What a mostly greasy, partly charged protein surface asks of a two-helix binder

How does a small protein hold a surface that is greasy in one place, charged in the next, and edged with exposed backbone? That is the problem posed by UPF0311 protein AXY_18740 from Bacillaceae. Its chosen site mixes phenylalanine, leucine and proline with acidic and basic side chains, so a binder must bury nonpolar groups without stranding polar ones. Every structure and every verdict on binding here is computed by prediction; none of it is measured.

Target sequence: MNFKGELVMELYVHCDPALEIGDMFDGNKKVIPIVGGSFEGPNIKGEVLPGGADWNVTRPDGSSEVWARYTLKADDGTLILVTNQGKLVPKPSAGEEDKPFNFKEDMYAYTVPSFEVSDEKYNWLNNSMFIGTLDLDPKGVHLHFYKIV

Starting binder, 70 residues: EEESEDDREEREEEDEEQRRPNLLEIFSLLLDIVGGYAKRYSKDGDDDGRRKARRFMRKVRRWLRDLAAQ

The predicted pose of the binder on its target:
């Protein structure tokens, strides 16, 4: 079975330095505050609002689990809740060659975002499943969300 | 002495550029990931795995130094 993804959003998420919670039995925990950003897609665009965070866990093997909760504000004023869960894991090949680090080449980084919005013109956000890709960029955490079709 | 409007705008632009903390957030997360990866391979006792772990650590530390130098 083959899945197809249609790009619906590109985001740059701005974060403050992590609040270091510390080591627990299941990993090292951080709270990474989300302080702003932007998003743009074919049918919606706007801003990432402050007040959210990534409640992040890095397991002892170096794999990281993202659990982010935040709010988007579309240009028309509509507010959208986001929960974005994902995994950031070094690929086995990350240390095989001595070439410059490249996040896309060295990291397996994917998410599964979900949305809640009351305005029915954005009901396609409520009624679809999505896959996200995650990259790191000087402008912020760089994400692309794809609707599964 | 009061600051001119041009001086205030210029200083505000400099402050906004200096307040781009995304690199610090990137550093913290990547350092933890690299540390875990290195511990995993160093404990396996495999010479190939230890070489991979050292190489990955070196790559990420170099990348972080390059970003900090910007």

In the starting model, two binder helices share the work. On helix 1, Leu30 lies against target Phe101, Phe103 and Leu136, while Asp32 pairs with target Lys30 and Arg40 with target Asp61. On helix 2, Phe56, Lys59, Val60 and Trp63 gather around target Ala94 and Phe101. Each trial below changes the best design so far and is compared with it.

Q: Binder Leu30 sits among target Phe101, Phe103 and Leu136; Arg55 only brushes target Glu97; Phe56 rests on target Ala94. What happens with p.Leu30Tyr + p.Arg55Glu + p.Phe56Met?

A: The trio is expected to hurt binding, so the best design so far stays unchanged. The model finds no reliable placement for the new side chains, leaving no contacts to read. Tyrosine's extra bulk and polar hydroxyl may suit the greasy patch poorly, but three swaps moved together and the blame can't be divided.

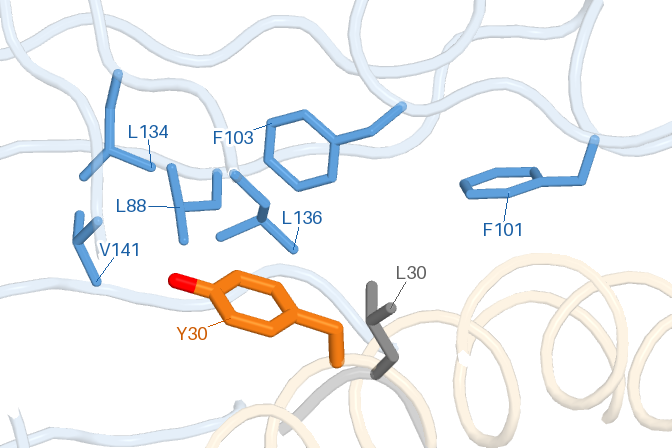
p.Leu30Tyr near target Phe101, Phe103 and Leu136, with the old side chain gray, the new one orange and the target blue. Only one of the repeated predictions is pictured each time, with dashes for its possible hydrogen bonds; the discussion ignores those that don't recur across predictions.

Q: Now take position 30 by itself. Leucine there touches the same three nonpolar target residues. What does p.Leu30Thr do?

A: Predicted affinity is lower, and the swap is not kept. Again the model gives no trustworthy docked arrangement. With only one change, the loss belongs to position 30. Threonine is smaller and more polar than leucine, so it probably fills this nonpolar spot less well.

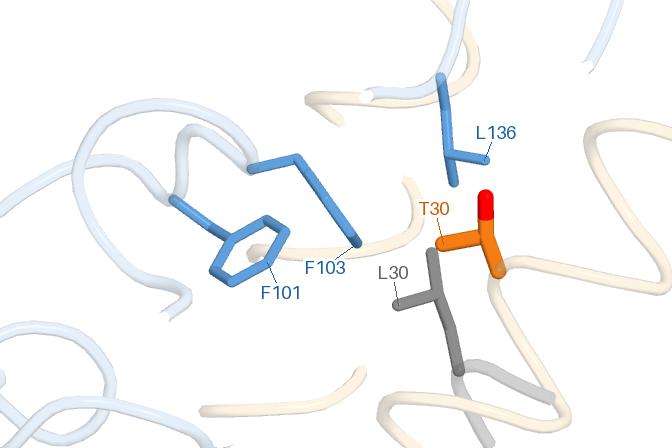
p.Leu30Thr beside target Phe101, Phe103 and Leu136.

Q: Binder Pro21 has no lasting contact with the target. Lys59 hydrogen-bonds to the backbone of target Ala94 and lies on Phe101, which Val60 also touches. What follows from p.Pro21Val + p.Lys59Ala + p.Val60Gln?

A: This combination is expected to hurt, and the best design so far stands. No dependable pose emerges, so the new contacts are unknown. One likely factor is that alanine cannot replace lysine's polar side-chain contact, though the trial does not isolate it.

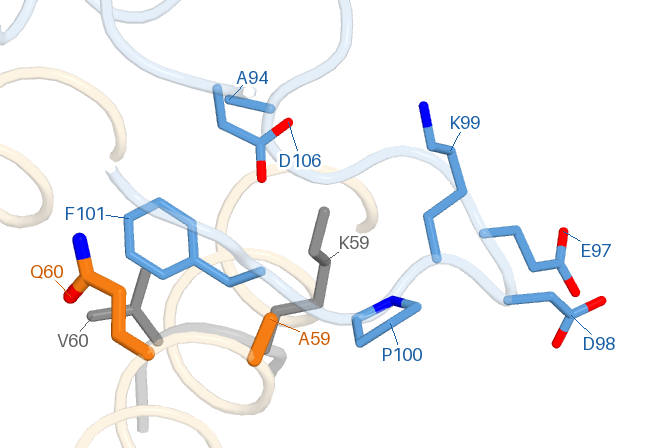
p.Lys59Ala + p.Val60Gln near target Ala94, Lys99 and Phe101.

Q: Binder Gly36 makes only slight contact with target Pro60, Asp61 and Gly62. Does an acidic side chain matter here, as p.Gly36Asp?

A: Hardly: predicted affinity is about level, and the swap is not carried forward. Asp36 grazes target Thr58, Arg59, Pro60 and Gly62. Elsewhere, Phe27 gains contact with target Leu136 while Ile26 loses it, and Glu25 leaves target Cys15. The new charge forms no firm contact, which fits the flat result.

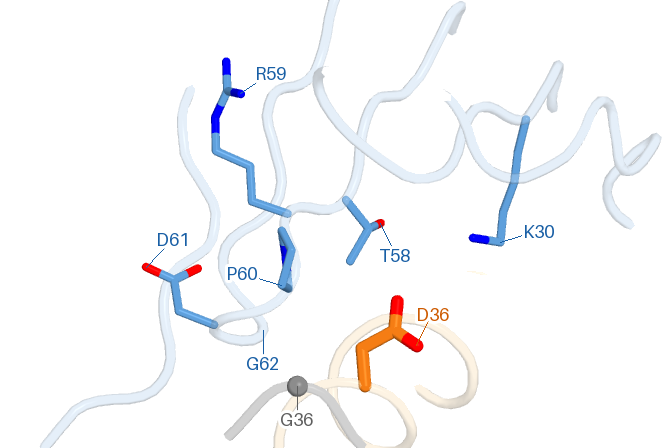
p.Gly36Asp near target Thr58, Arg59, Pro60 and Gly62.

Q: Binder Glu25 touches target Cys15, Asp16 and Ile32, and Tyr37 lies on target Pro90. What if both are trimmed, with p.Glu25Asp + p.Tyr37Phe?

A: The prediction barely moves, so neither swap is kept. Asp25 now meets target Pro17, while Phe37 keeps Pro90 and adds Ala94 and Gly95. Both changes are conservative: one keeps the negative charge, the other the aromatic ring. That may be why the pair is neutral.

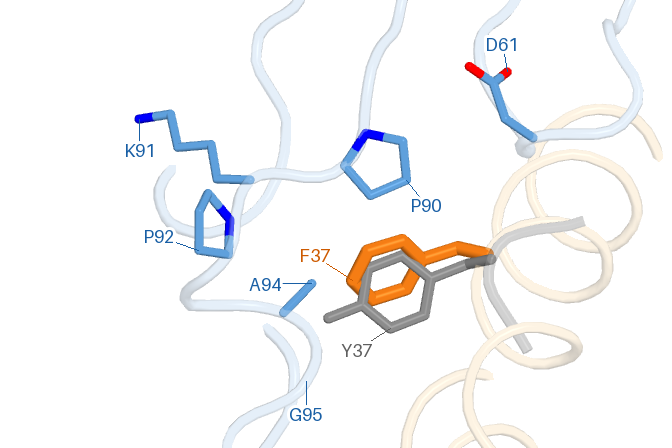
p.Tyr37Phe beside target Pro90, Ala94 and Gly95.

Q: Binder Pro21 still lacks a steady partner, Arg55 lightly touches target Glu97, and Trp63 lies on target Phe101. What does p.Pro21Lys + p.Arg55Ser + p.Trp63Phe bring?

A: Predicted affinity is far higher, and all three swaps enter the best design so far. Lys21 forms a salt bridge with target Asp16, Ser55 grazes Gly95 and Glu97, and Phe63 keeps its hold on Phe101. Asn22 also gains a hydrogen bond to the backbone of target Pro138. The new pairing of opposite charges at Asp16 is a plausible contributor, but the three swaps are not separated.

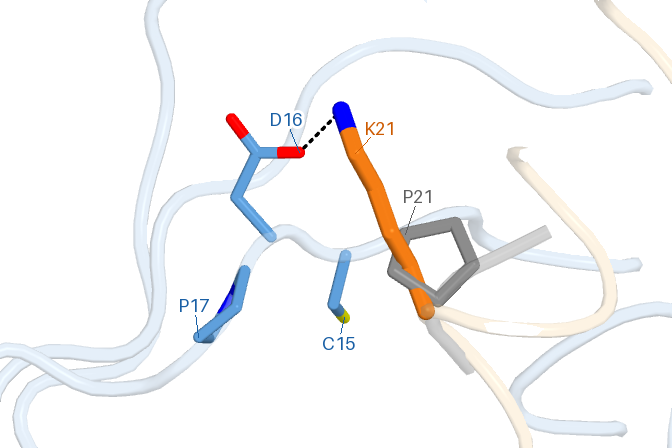
p.Pro21Lys near target Cys15, Asp16 and Pro17.

Q: Next to the target's Asp61, binder Gly36 makes light contact and Arg40 does much more: a salt bridge, a hydrogen bond to the backbone, and contact with Gly62, Val89 and Pro90. Can p.Gly36Ala + p.Arg40His compete?

A: Yes, the pair is expected to help, and both swaps are kept. Yet His40 touches only target Asp61, and Ala36 still makes only light contacts. Asn22 gains a hydrogen bond to the backbone of target Cys15 and Glu25 a salt bridge with Lys30, while Tyr37 loses contacts at Pro92 and Gly95. This mixed ledger does not clearly explain the gain.

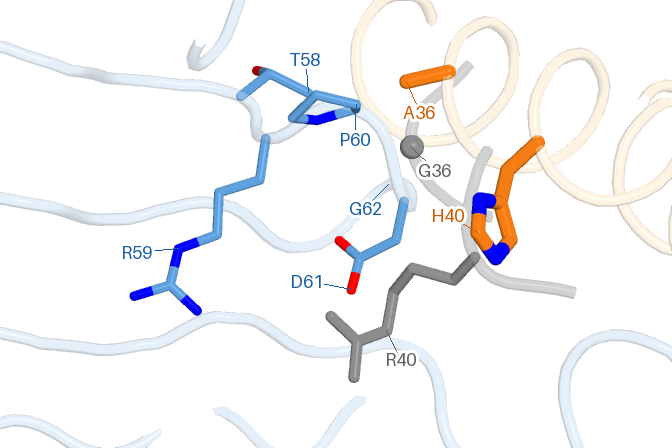
p.Gly36Ala + p.Arg40His near target Arg59, Pro60 and Asp61, with the old binder laid onto the new pose.

Q: Binder Asp32 forms a salt bridge with target Lys30, though it also sits near acidic Glu20. Phe56 touches target Pro90, Ala94 and Phe101; Lys59 hydrogen-bonds to the backbone of Ser93, Ala94 and Glu96. What comes of p.Asp32Ser + p.Phe56Met + p.Lys59Arg?

A: Predicted affinity is lower, and the trio is dropped. Ser32 keeps only a hydrogen bond to Lys30, and Met56 loses Pro90. Arg59, by contrast, gains a salt bridge with target Asp106. Losing the charge pair at Lys30 may contribute, but the three effects are entangled.

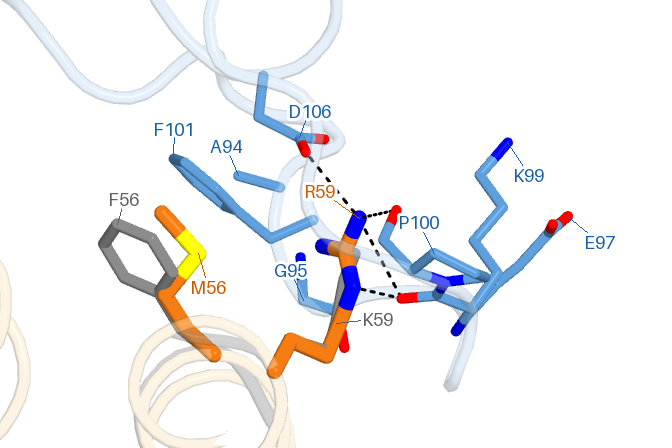
p.Phe56Met + p.Lys59Arg near target Ala94, Phe101 and Asp106.

Q: Binder Ser55 hydrogen-bonds to the backbone of target Gly95, and Arg58 lightly meets Glu97. Are those contacts needed, or will p.Ser55Ala + p.Arg58Lys do?

A: The design is predicted to bind about equally well, and the swaps are not adopted. Ala55 gives up the hydrogen bond and touches Glu97 instead; Lys58 finds no steady partner. These contacts at the edge of the interface appear to carry little weight in the prediction.

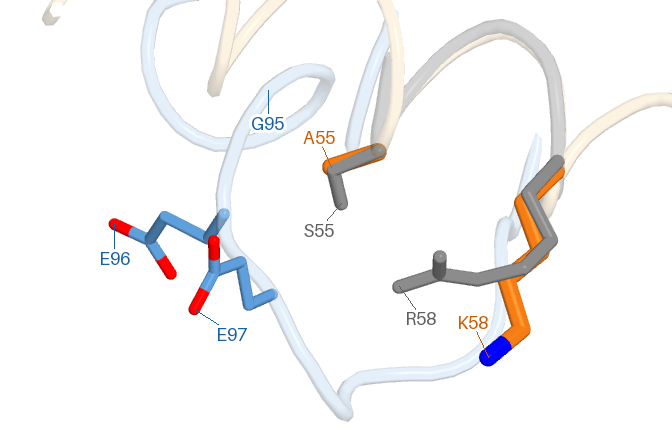
p.Ser55Ala + p.Arg58Lys near target Gly95, Glu96 and Glu97.

Q: Binder Lys52 rests against target Gly95. Is its charge important, or would p.Lys52Leu serve?

A: There is no meaningful change, so lysine remains. Leu52 touches the same glycine, although the salt bridge between binder Glu25 and target Lys30 disappears. Glycine offers no side-chain charge to pair with, which may explain why charge at position 52 counts for little.

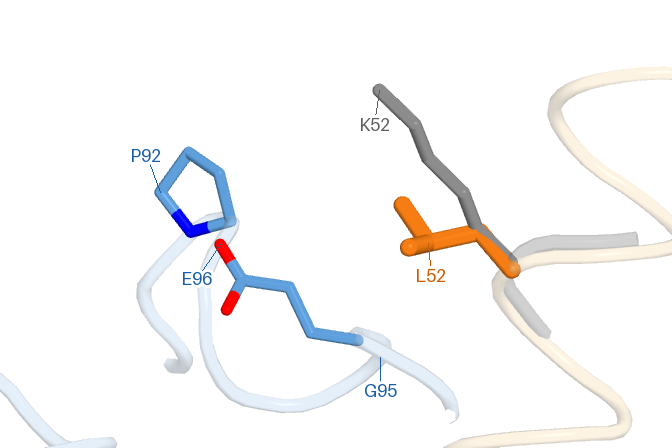
p.Lys52Leu beside target Pro92, Gly95 and Glu96.

Q: Binder Lys59 reaches the backbone of target Ser93, Ala94 and Glu96 and lies on Phe101. What does p.Lys59Arg do without companions?

A: It leaves the prediction roughly where it was and is not kept. Arg59 bonds to the backbone of Ser93, Ala94, Glu97, Lys99 and Pro100 and pairs with Asp106, yet Ser55 loses its bond at Gly95. Both side chains are long and positive, a likely reason they are interchangeable. The earlier loss with Arg59 therefore probably owes more to its companions or to the combination.

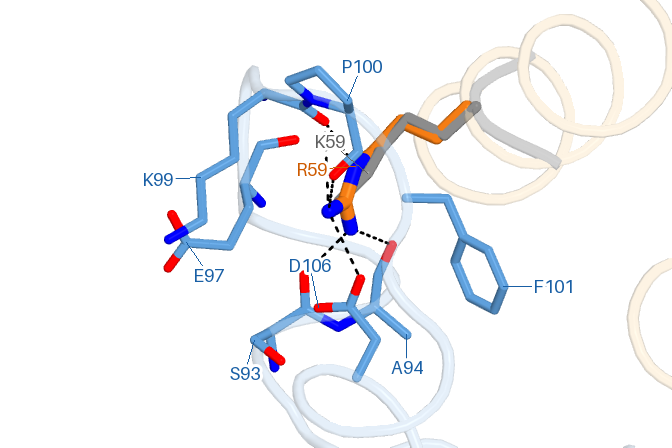
p.Lys59Arg near target Ala94, Phe101 and Asp106.

Q: Binder Glu25 touches target Cys15 and Ile32 and forms a salt bridge with Lys30. Surely that is worth having? Try p.Glu25Ala.

A: Predicted affinity is higher without it, and alanine joins the best design so far. Ala25 lightly meets Cys15, Asp16 and Ile32. Lys21 and Leu24 gain contact with target Pro17, and Ser28 gains a hydrogen bond to Glu20, while Leu30 loses Phe101. Removing a negative charge close to target Asp16 may outweigh the lost salt bridge.

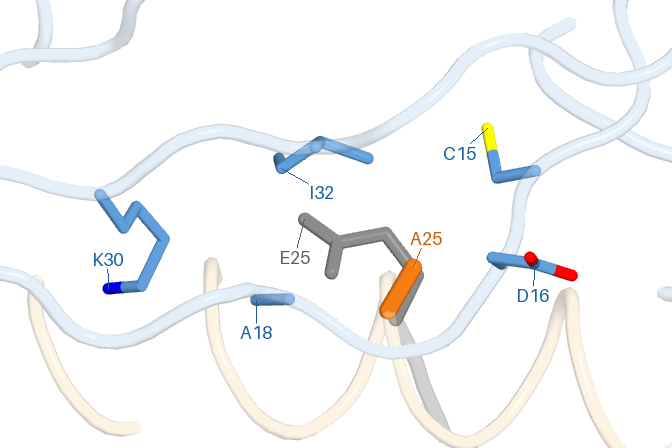
p.Glu25Ala near target Cys15, Asp16, Lys30 and Ile32.

Q: Binder Lys52 still touches target Gly95, and Met57 has no steady target contact. Does p.Lys52Arg + p.Met57Leu shift anything?

A: Not noticeably, and the best design so far is retained. Arg52 stays on Gly95, and Leu57 remains without a lasting contact. One swap preserves charge and the other preserves nonpolar character, so a flat result is unsurprising.

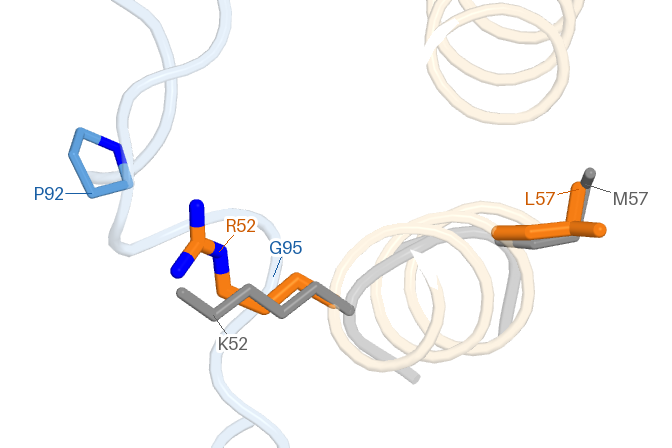
p.Lys52Arg + p.Met57Leu near target Pro92 and Gly95.

Q: Binder Gln18 touches target His14 and hydrogen-bonds to the backbone of Cys15. Phe56 covers Pro90, Ala94 and Phe101. What happens with p.Gln18Ala + p.Phe56Gln?

A: The pair is expected to hurt badly, and it is rejected. Ala18 has no steady target contact, and Gln56 only skims Pro90 and Ala94. Replacing an aromatic ring with a polar side chain in this nonpolar area is a likely cause, but the loss at position 18 may share the blame.

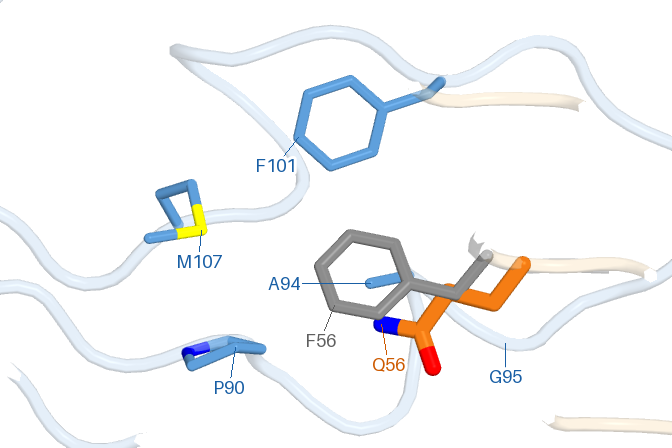
p.Phe56Gln near target Pro90, Ala94 and Phe101.

Q: Binder Arg19 lies on target Pro138. Asn22 hydrogen-bonds to the backbone of Cys15, Pro138 and Lys139, and His40 touches Asp61. What of p.Arg19Tyr + p.Asn22Met + p.His40Arg?

A: Predicted affinity is lower, and none of the three is kept. Tyr19 holds Pro138, and Arg40 recovers a salt bridge with Asp61. Met22 spreads over His14, Cys15, Pro138, Gly140 and Val141 but loses the hydrogen bonds. Methionine's nonpolar side chain cannot replace them, a plausible but unisolated reason.

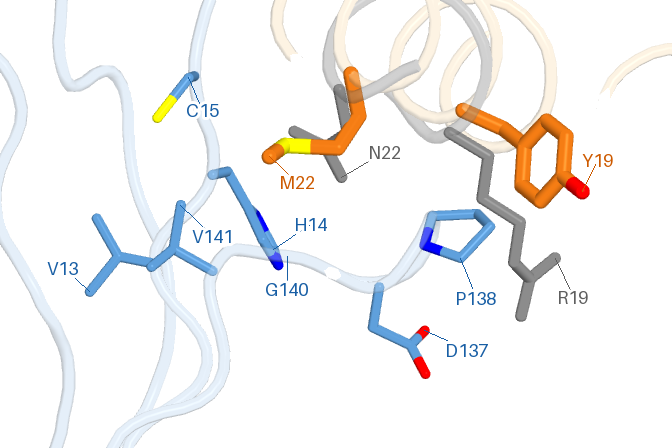
p.Arg19Tyr + p.Asn22Met near target Cys15, Pro138 and Gly140.

Q: Binder Lys21 touches target Asp16 and Pro17 and pairs with the former's charge. Leu30 lies on Phe103 and Leu136. What does p.Lys21Trp + p.Leu30Ala change?

A: The two swaps together are expected to hurt, so neither is adopted. Trp21 still touches Asp16 and Pro17 but lacks the salt bridge, and Ala30 has no steady target contact. Alanine is probably too small to replace leucine here, though the lost charge pair could also matter.

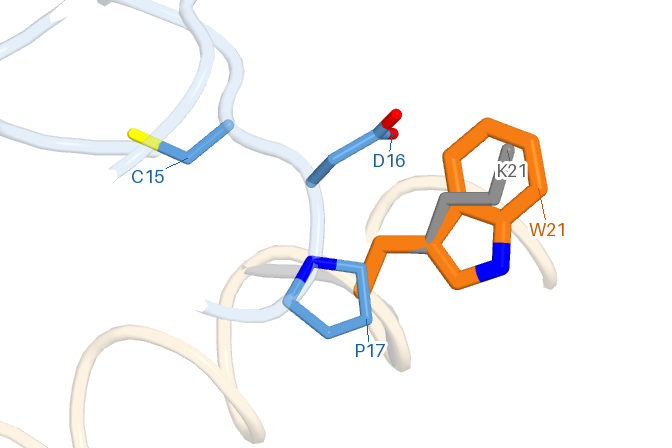
p.Lys21Trp near target Cys15, Asp16 and Pro17.

The overall best is the design that emerged with p.Glu25Ala. It also carries p.Pro21Lys, p.Gly36Ala, p.Arg40His, p.Arg55Ser and p.Trp63Phe, and its predicted affinity is far higher than the starting binder's.

Final binder: EEESEDDREEREEEDEEQRRKNLLAIFSLLLDIVGAYAKHYSKDGDDDGRRKARSFMRKVRRFLRDLAAQ

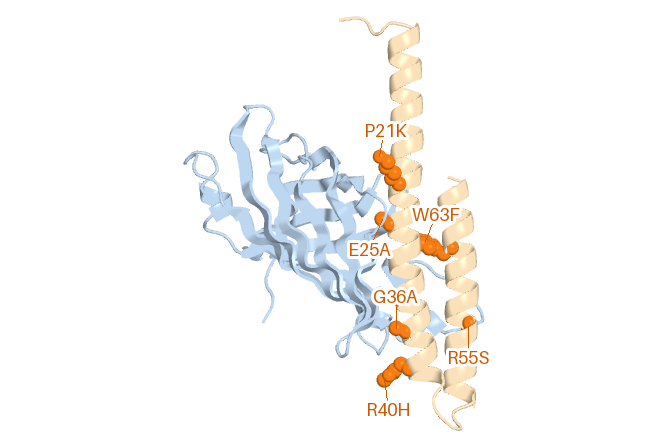
The whole final complex, with the target pale blue, the binder pale orange and the side chains changed from the start shown as orange spheres.

So what does this target want? The predictions favor a leucine at binder position 30, against target Phe103 and Leu136: threonine alone hurts, and tyrosine and alanine appear only in losing combinations. They also favor an aromatic side chain at 56, by target Pro90, Ala94 and Phe101, with the caution that methionine and glutamine there were never tried alone. Phenylalanine at 63 keeps contact with Phe101.

Around that greasy core, polar groups need suitable partners. A long, positive side chain suits position 59, where lysine and arginine score alike. Lysine at 21 can pair with target Asp16, and Asp32 with target Lys30. Asn22 and Gln18 reach exposed backbone, though their individual worth remains unproven. At 25, small, uncharged alanine is favored over glutamate, despite the salt bridge it gives up. Positions 52 and 55 look more forgiving, while the benefit of the paired changes at 36 and 40 cannot be assigned to either one. What the predictions advise against is shrinking Leu30 or making it polar, and, more tentatively, giving up the aromatic ring at 56 or the charge pairs at 21 and 32.